The target was a protein from Sphingomonadales containing an RNA polymerase sigma factor 70 region 4 type 2 domain, and the sequence used may cover only one domain of it. The site combined several helices with neighbouring loops, presenting hydrophobic side chains alongside charged ones.

Target sequence: MIARLLIRLRHRRALRLIEQALATMDELPRAVFERARFGNLNHAQIADELGITVTEVEQHFAAAMLHIVDHTDPVGGP

Starting nanobody (VHH): EVQLVESGGGVVQPGGSLRLSCAASGFTFSIDYMYWYRQAAGIERELIASINSGGDPSYVDSVKGRFTISRDNSENTMYLQMNSLRAEDTGLYYCAADTLDKDDGVILFYWGQGTLVTVSS

A model of the two together, with the target as the first chain:
Amino acid sequence: MIARLLIRLRHRRALRLIEQALATMDELPRAVFERARFGNLNHAQIADELGITVTEVEQHFAAAMLHIVDHTDPVGGP
Amino acid sequence: EVQLVESGGGVVQPGGSLRLSCAASGFTFSIDYMYWYRQAAGIERELIASINSGGDPSYVDSVKGRFTISRDNSENTMYLQMNSLRAEDTGLYYCAADTLDKDDGVILFYWGQGTLVTVSS
Repeated sequence: MIARLLIRLRHRRALRLIEQALATMDELPRAVFERARFGNLNHAQIADELGITVTEVEQHFAAAMLHIVDHTDPVGGP
Repeated sequence: EVQLVESGGGVVQPGGSLRLSCAASGFTFSIDYMYWYRQAAGIERELIASINSGGDPSYVDSVKGRFTISRDNSENTMYLQMNSLRAEDTGLYYCAADTLDKDDGVILFYWGQGTLVTVSS
């Protein structure tokens, strides 16, 4: 019971933090992040879909991940 | 129990090289992305490289051309080859990994304890 409750609370917190991070993210980093993580596209496919270069995709992805770290607790494991 | 354990840090002269490793264990779901972050004293932790499950790497500009990230999915291990090291590369290097539940979109992040890299004459 306590272990299941802790897993549920961690799951809900993780979902809430991701939703908040995406809601506050600039549009291009968000578009890249969503395609990479939820759309299962590689960077070349993302570049083609968004009409930008692979280097630009890499820059936006790095910006997205930095933004997420800033909106989460990046201290050691669960 | 999920663990990420970094190794390979040490002291090196400017221009030198180091190879960091991150061994992942205890994951019940497939690891999606793996990451290297670093933190120097008095500075915020920064993402420096990432790699997806298909082996596609990404780097920030400050390390591009000098650092190479790679992963071995059969060993659940990630590496960072660091060449042409500079004083500003000094810091605590953290491995991170995540899992994506494609059914509900939840991403869980996991972090190691860090391995120290010192670049000094």

All structures and binding outcomes here came from computation, and none was measured. Residues are numbered sequentially along each chain, not by an antibody scheme.

In the starting model, target R37 formed salt bridges with binder D32 in CDR1 and D98 in CDR3, hydrogen-bonded to binder Y35 and lay against binder Y33. Along CDR3, L100 and I107 met target F38, V106 met target H11 and L15, and F109 covered target M65 and I68. The framework also took part, with K64 pairing with target E58 and W111 resting on target V69 and P74.

Round 1 tried T99W in CDR3, and predicted binding was essentially unchanged. Neither threonine nor tryptophan held a steady contact with the target, so the large ring apparently added little. Binder V106 picked up target A14, but the mutation was not kept.

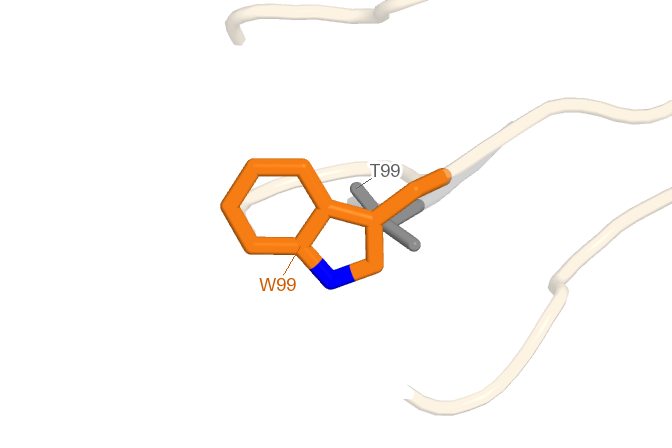
T99W, with the old side chain gray and the new one orange; target residues, blue in the close-ups, are too distant to be drawn here. The close-ups each come from a single predicted structure, whose polar contacts are dashed; some don't hold up in repeat predictions, and the text doesn't count them.

Round 2 made Y33R in CDR1, and computed binding went down. The tyrosine had lain against target R37 and F61, whereas the arginine variant could not be placed with confidence. Losing an aromatic surface and bringing a positive charge near target R37 were both plausible costs.

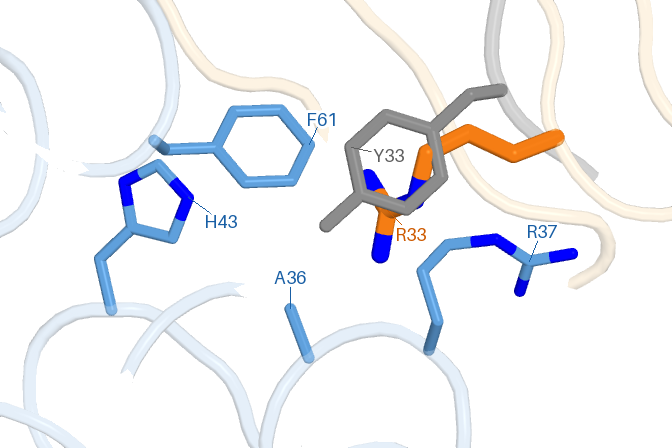
Y33R beside target A36, R37, H43 and F61.

In round 3, Y33P left the nanobody less likely to bind, by the model. Again no reliable pose emerged. Proline adds no charge, so the simplest explanation covering both substitutions was loss of the tyrosine's packing, although proline may also have distorted the loop. Binder Y33 stayed.

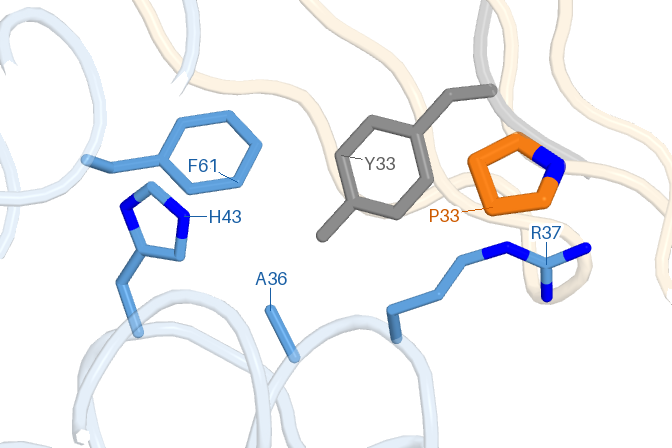
Y33P with target A36, R37, H43 and F61.

Round 4 introduced S58T in CDR2, and computed binding stayed about level. Serine had only grazed target H43, E58 and F61, while threonine, with its extra methyl group, settled against E58. Binder I107 also reached target I18, but these contacts brought no clear benefit, and the starting sequence remained the best design so far.

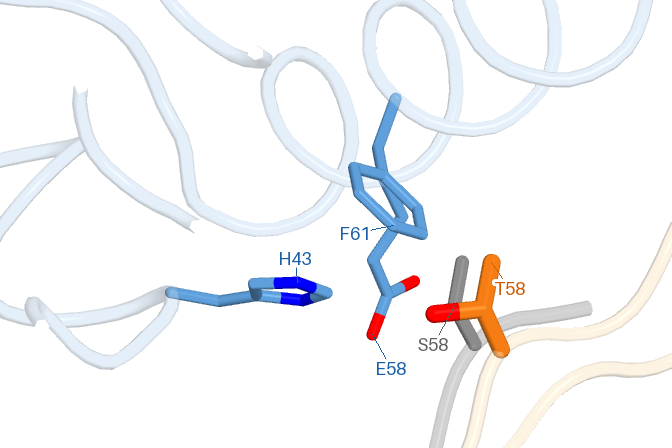
S58T near target H43, E58 and F61.

Round 5 tested I107M in CDR3, and predicted binding was improved. Isoleucine had leaned on target F38; methionine instead reached target I18 and F33, while binder L100 gained contact with target R37. The longer, unbranched side chain probably fitted more easily between these hydrophobic helix residues. I107M was carried forward.

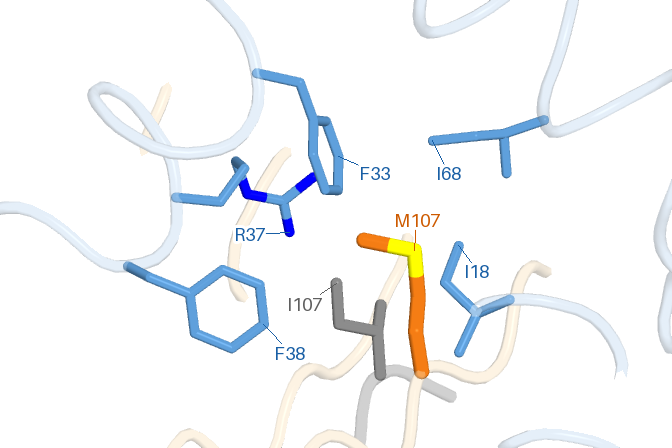
I107M among target I18, F33, R37, F38 and I68.

In round 6, K102D in CDR3 was predicted to destabilize the complex. Lysine had made only glancing contact with target R37, and the variant had no dependable pose, so the contacts did not explain the result. Another negative charge among binder D101, D103 and D104 may have unsettled the loop. The mutation was dropped.

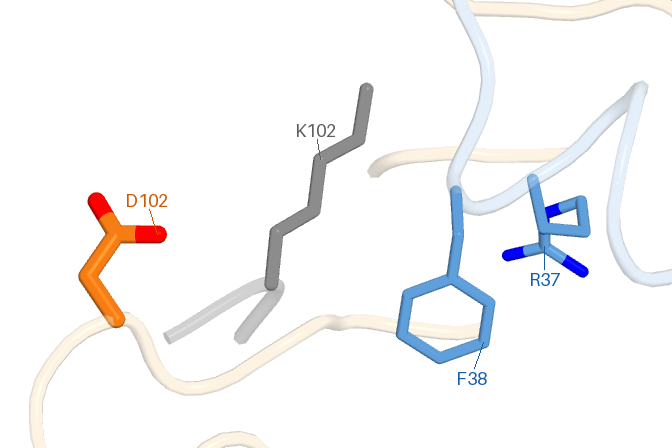
K102D, with the variant laid onto the earlier design's pose, near target R37 and F38.

Round 7 made M107F, and computed binding went up. Phenylalanine kept the contact with target I18 and exchanged target F33 for I68, suggesting that a broad, rigid ring filled this hydrophobic space better than methionine. Binder F109 gained target P74, and binder W111 traded its backbone hydrogen bond to target G77 for packing against that residue. This became the best design so far.

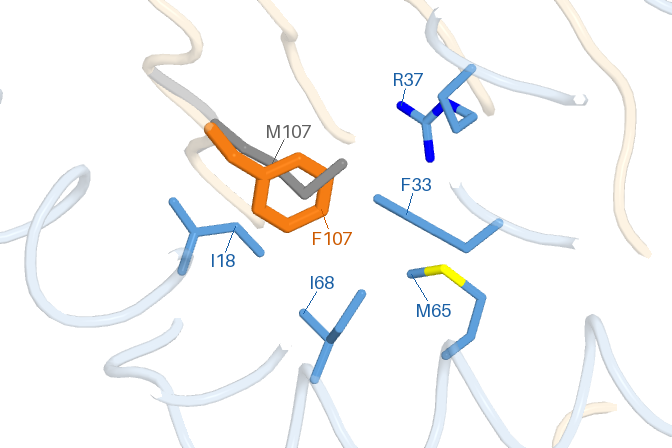
M107F among target I18, F33, R37, M65 and I68.

Round 8 applied K102D to that design, and predicted binding was sharply reduced. Here the lysine had donated a hydrogen bond to the backbone of target R37, which a charged aspartate side chain cannot do; the replacement merely brushed target H11. Binder F107 also lost target I68 and met R37, suggesting that the disturbance spread along CDR3. Lysine was retained.

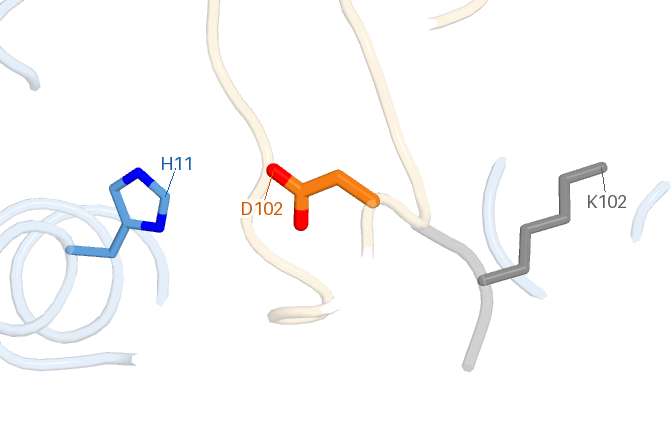
K102D, with the old binder laid onto the new pose, near target H11.

With Y110N in round 9, the nanobody was far less likely to bind, by the model. This CDR3 tyrosine had rested on target V75 in the C-terminal loop, while asparagine hydrogen-bonded to that residue's backbone. A polar bond that must compete with water was probably poor compensation for the ring's packing, and the mutation was discarded.

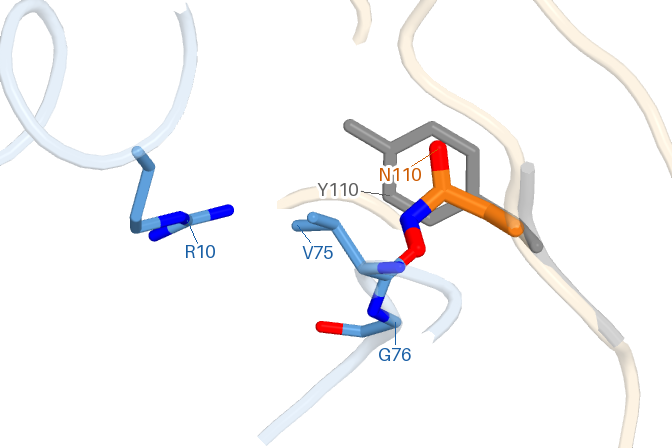
Y110N beside target R10, V75 and G76.

Round 10 tried Y59W in CDR2, with little change in computed binding. Both rings only skimmed target E58, consistent with a peripheral position where extra bulk had little to engage. Neighbouring binder S58 gained packing against target E58, but the best design so far stayed as it was.

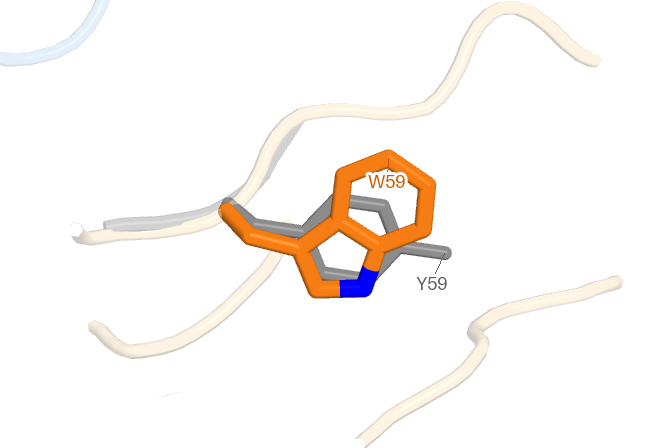
Y59W, with no target residue close enough to be drawn.

In round 11, V106A in CDR3 left predicted binding about the same. Alanine still touched target H11 and L15, as valine had. Binder D104 gained a hydrogen bond to the former and packing against the latter, and binder F107 added target F33. These adjustments may have offset the smaller side chain. The mutation was not adopted.

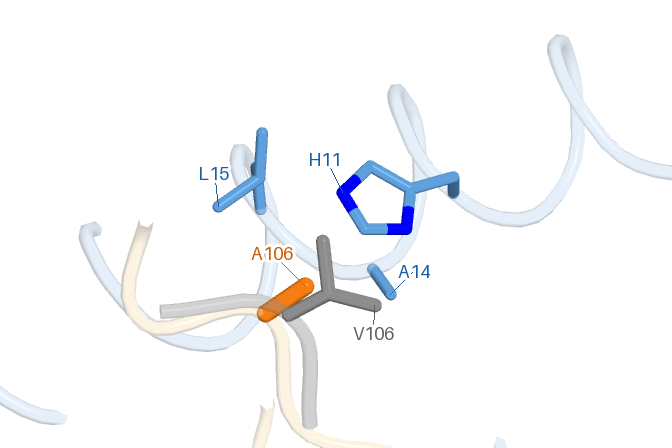
V106A against target H11, A14 and L15.

Round 12 introduced L108I in CDR3, which was predicted to stabilize the complex. Leucine had lain against target R10, whereas isoleucine only lightly touched target A14 and V75, so its own contacts did not explain the gain. Next door, binder F107 added target F33 to I18 and I68, while framework L47 lost target M65. The β-branched isoleucine may have helped position the loop, although the same F33 contact had appeared with V106A without benefit. L108I was carried forward alongside F107.

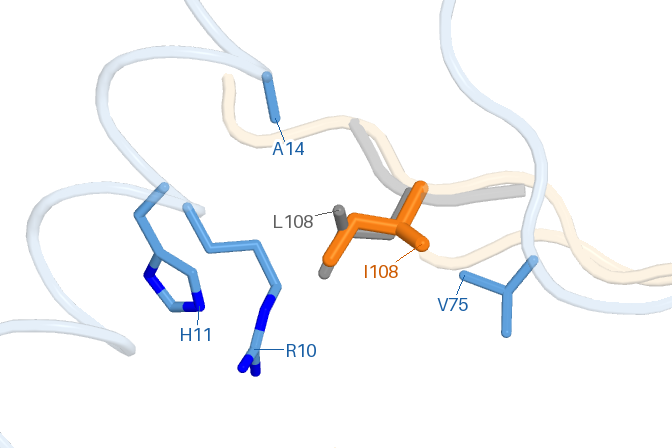
L108I near target R10, H11, A14 and V75.

Round 13 made D98E in CDR3, and computed binding fell steeply. Glutamate preserved the salt bridge to target R37 and added packing against it. However, binder Y35 and K102 lost their hydrogen bonds to that arginine, and binder V106 lost target L15. Despite some new packing elsewhere, one extra methylene seemed enough to disrupt a closely fitted polar network. Aspartate stayed.

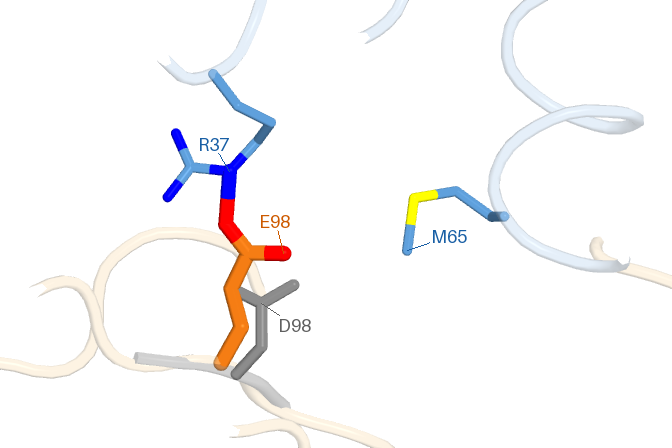
D98E with target R37 and M65.

Round 14 returned to T99W, and predicted binding was reduced. Threonine still had no stable partner, while tryptophan now lay against target H11. That added contact did not account for the decline, though the ring may have been harder to accommodate in the altered CDR3. A mutation that had been neutral in the starting sequence was unfavorable here and was left out.

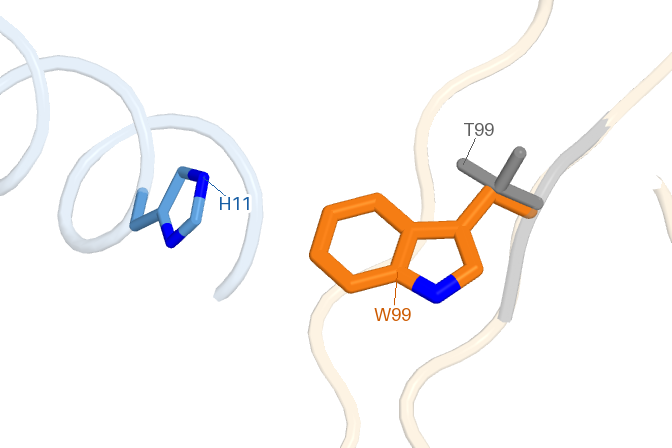
T99W beside target H11.

In round 15, G105N in CDR3 was predicted to destabilize the complex greatly. Glycine had been in marginal contact with target L15 and I18, and asparagine grazed only L15. Among other shifts, binder F107 lost target I68 and gained R37, as in round 8. Glycine may have allowed a turn or close approach that seated the phenylalanine, and it was retained.

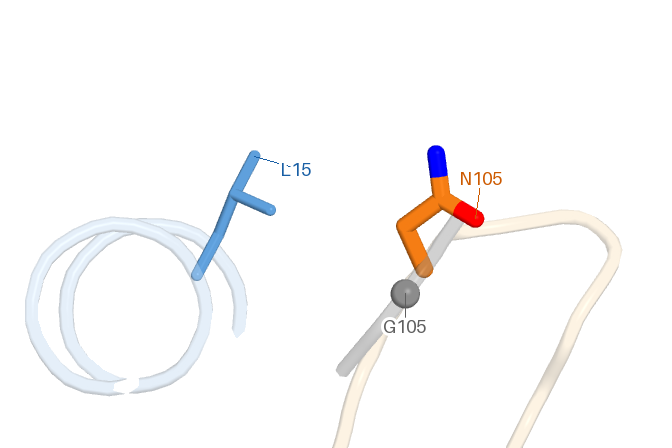
G105N near target L15.

Round 16 tested F107M, and computed binding went down sharply. Methionine held target I18 and F33 but missed I68, and binder V106 lost target L15. New hydrogen bonds from binder W111 and Q113 to the backbone of target G77 evidently did not compensate. Together with round 7, this suggested that the ring's reach to target I68 mattered. Phenylalanine stayed.

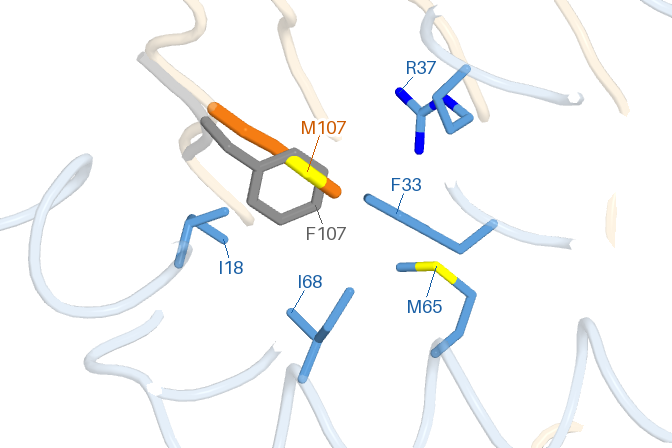
F107M among target I18, F33, R37, M65 and I68.

Round 17 tried K102A, which made binding much less likely, by the model. Lysine had hydrogen-bonded to the backbone of target R37 and to target N40, whereas alanine made no lasting contact. Because a neutral replacement was also costly, the K102D results probably reflected loss of the lysine itself and not just the added negative charge. K102A was not kept.

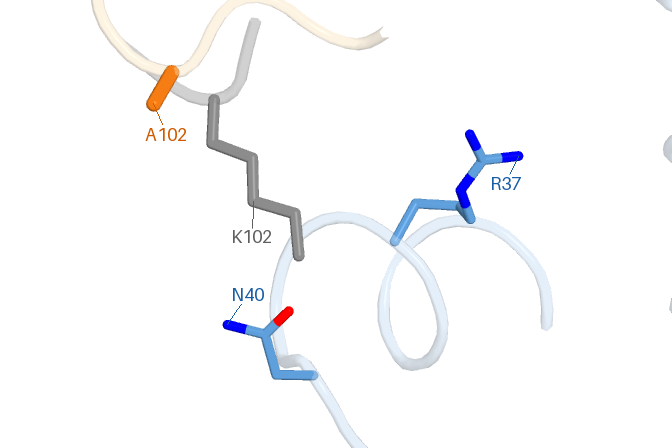
K102A beside target R37 and N40.

The best design overall came from round 12 and differed from the start by I107F/L108I. Its predicted binding was greatly improved over the starting nanobody, with moderate confidence in the modelled interface.

Final nanobody: EVQLVESGGGVVQPGGSLRLSCAASGFTFSIDYMYWYRQAAGIERELIASINSGGDPSYVDSVKGRFTISRDNSENTMYLQMNSLRAEDTGLYYCAADTLDKDDGVFIFYWGQGTLVTVSS

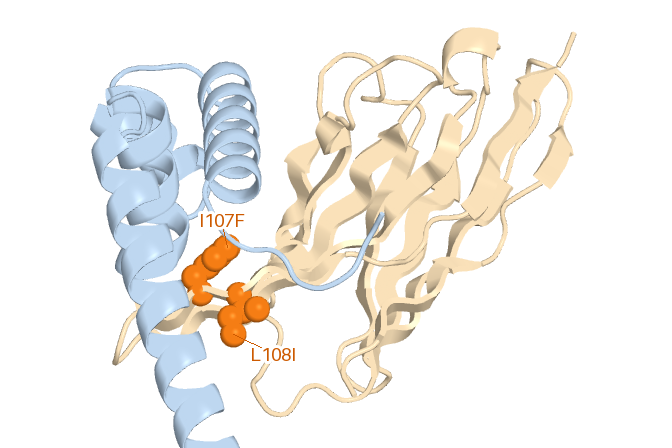
The whole final complex, with the target pale blue, the binder pale orange and the I107F/L108I side chains as orange spheres.

The predictions favored a binder that filled the hydrophobic patch formed by target I18, F33 and I68. At binder position 107, phenylalanine served better than methionine, and methionine better than isoleucine. Isoleucine was preferred to leucine at binder position 108, perhaps through loop shape. Around target R37, the favored binder residues were an aromatic Y33, a short acidic D98 and a long hydrogen-bond donor at K102, while binder Y110 supplied a ring against target V75. Binder D32, Y35, K64, L100, F109 and W111 also lined the interface, but their preferences went untested.

The predictions argued against arginine or proline at binder position 33, lengthening D98, removing the lysine at 102, and placing asparagine at 105 or 110. Tryptophan at 99 was neutral at best, while S58T, Y59W and V106A were tolerated without gain. Extra contacts alone did not reliably raise computed binding, which was highest when the hydrophobic patch was filled and the polar network around target R37 stayed intact.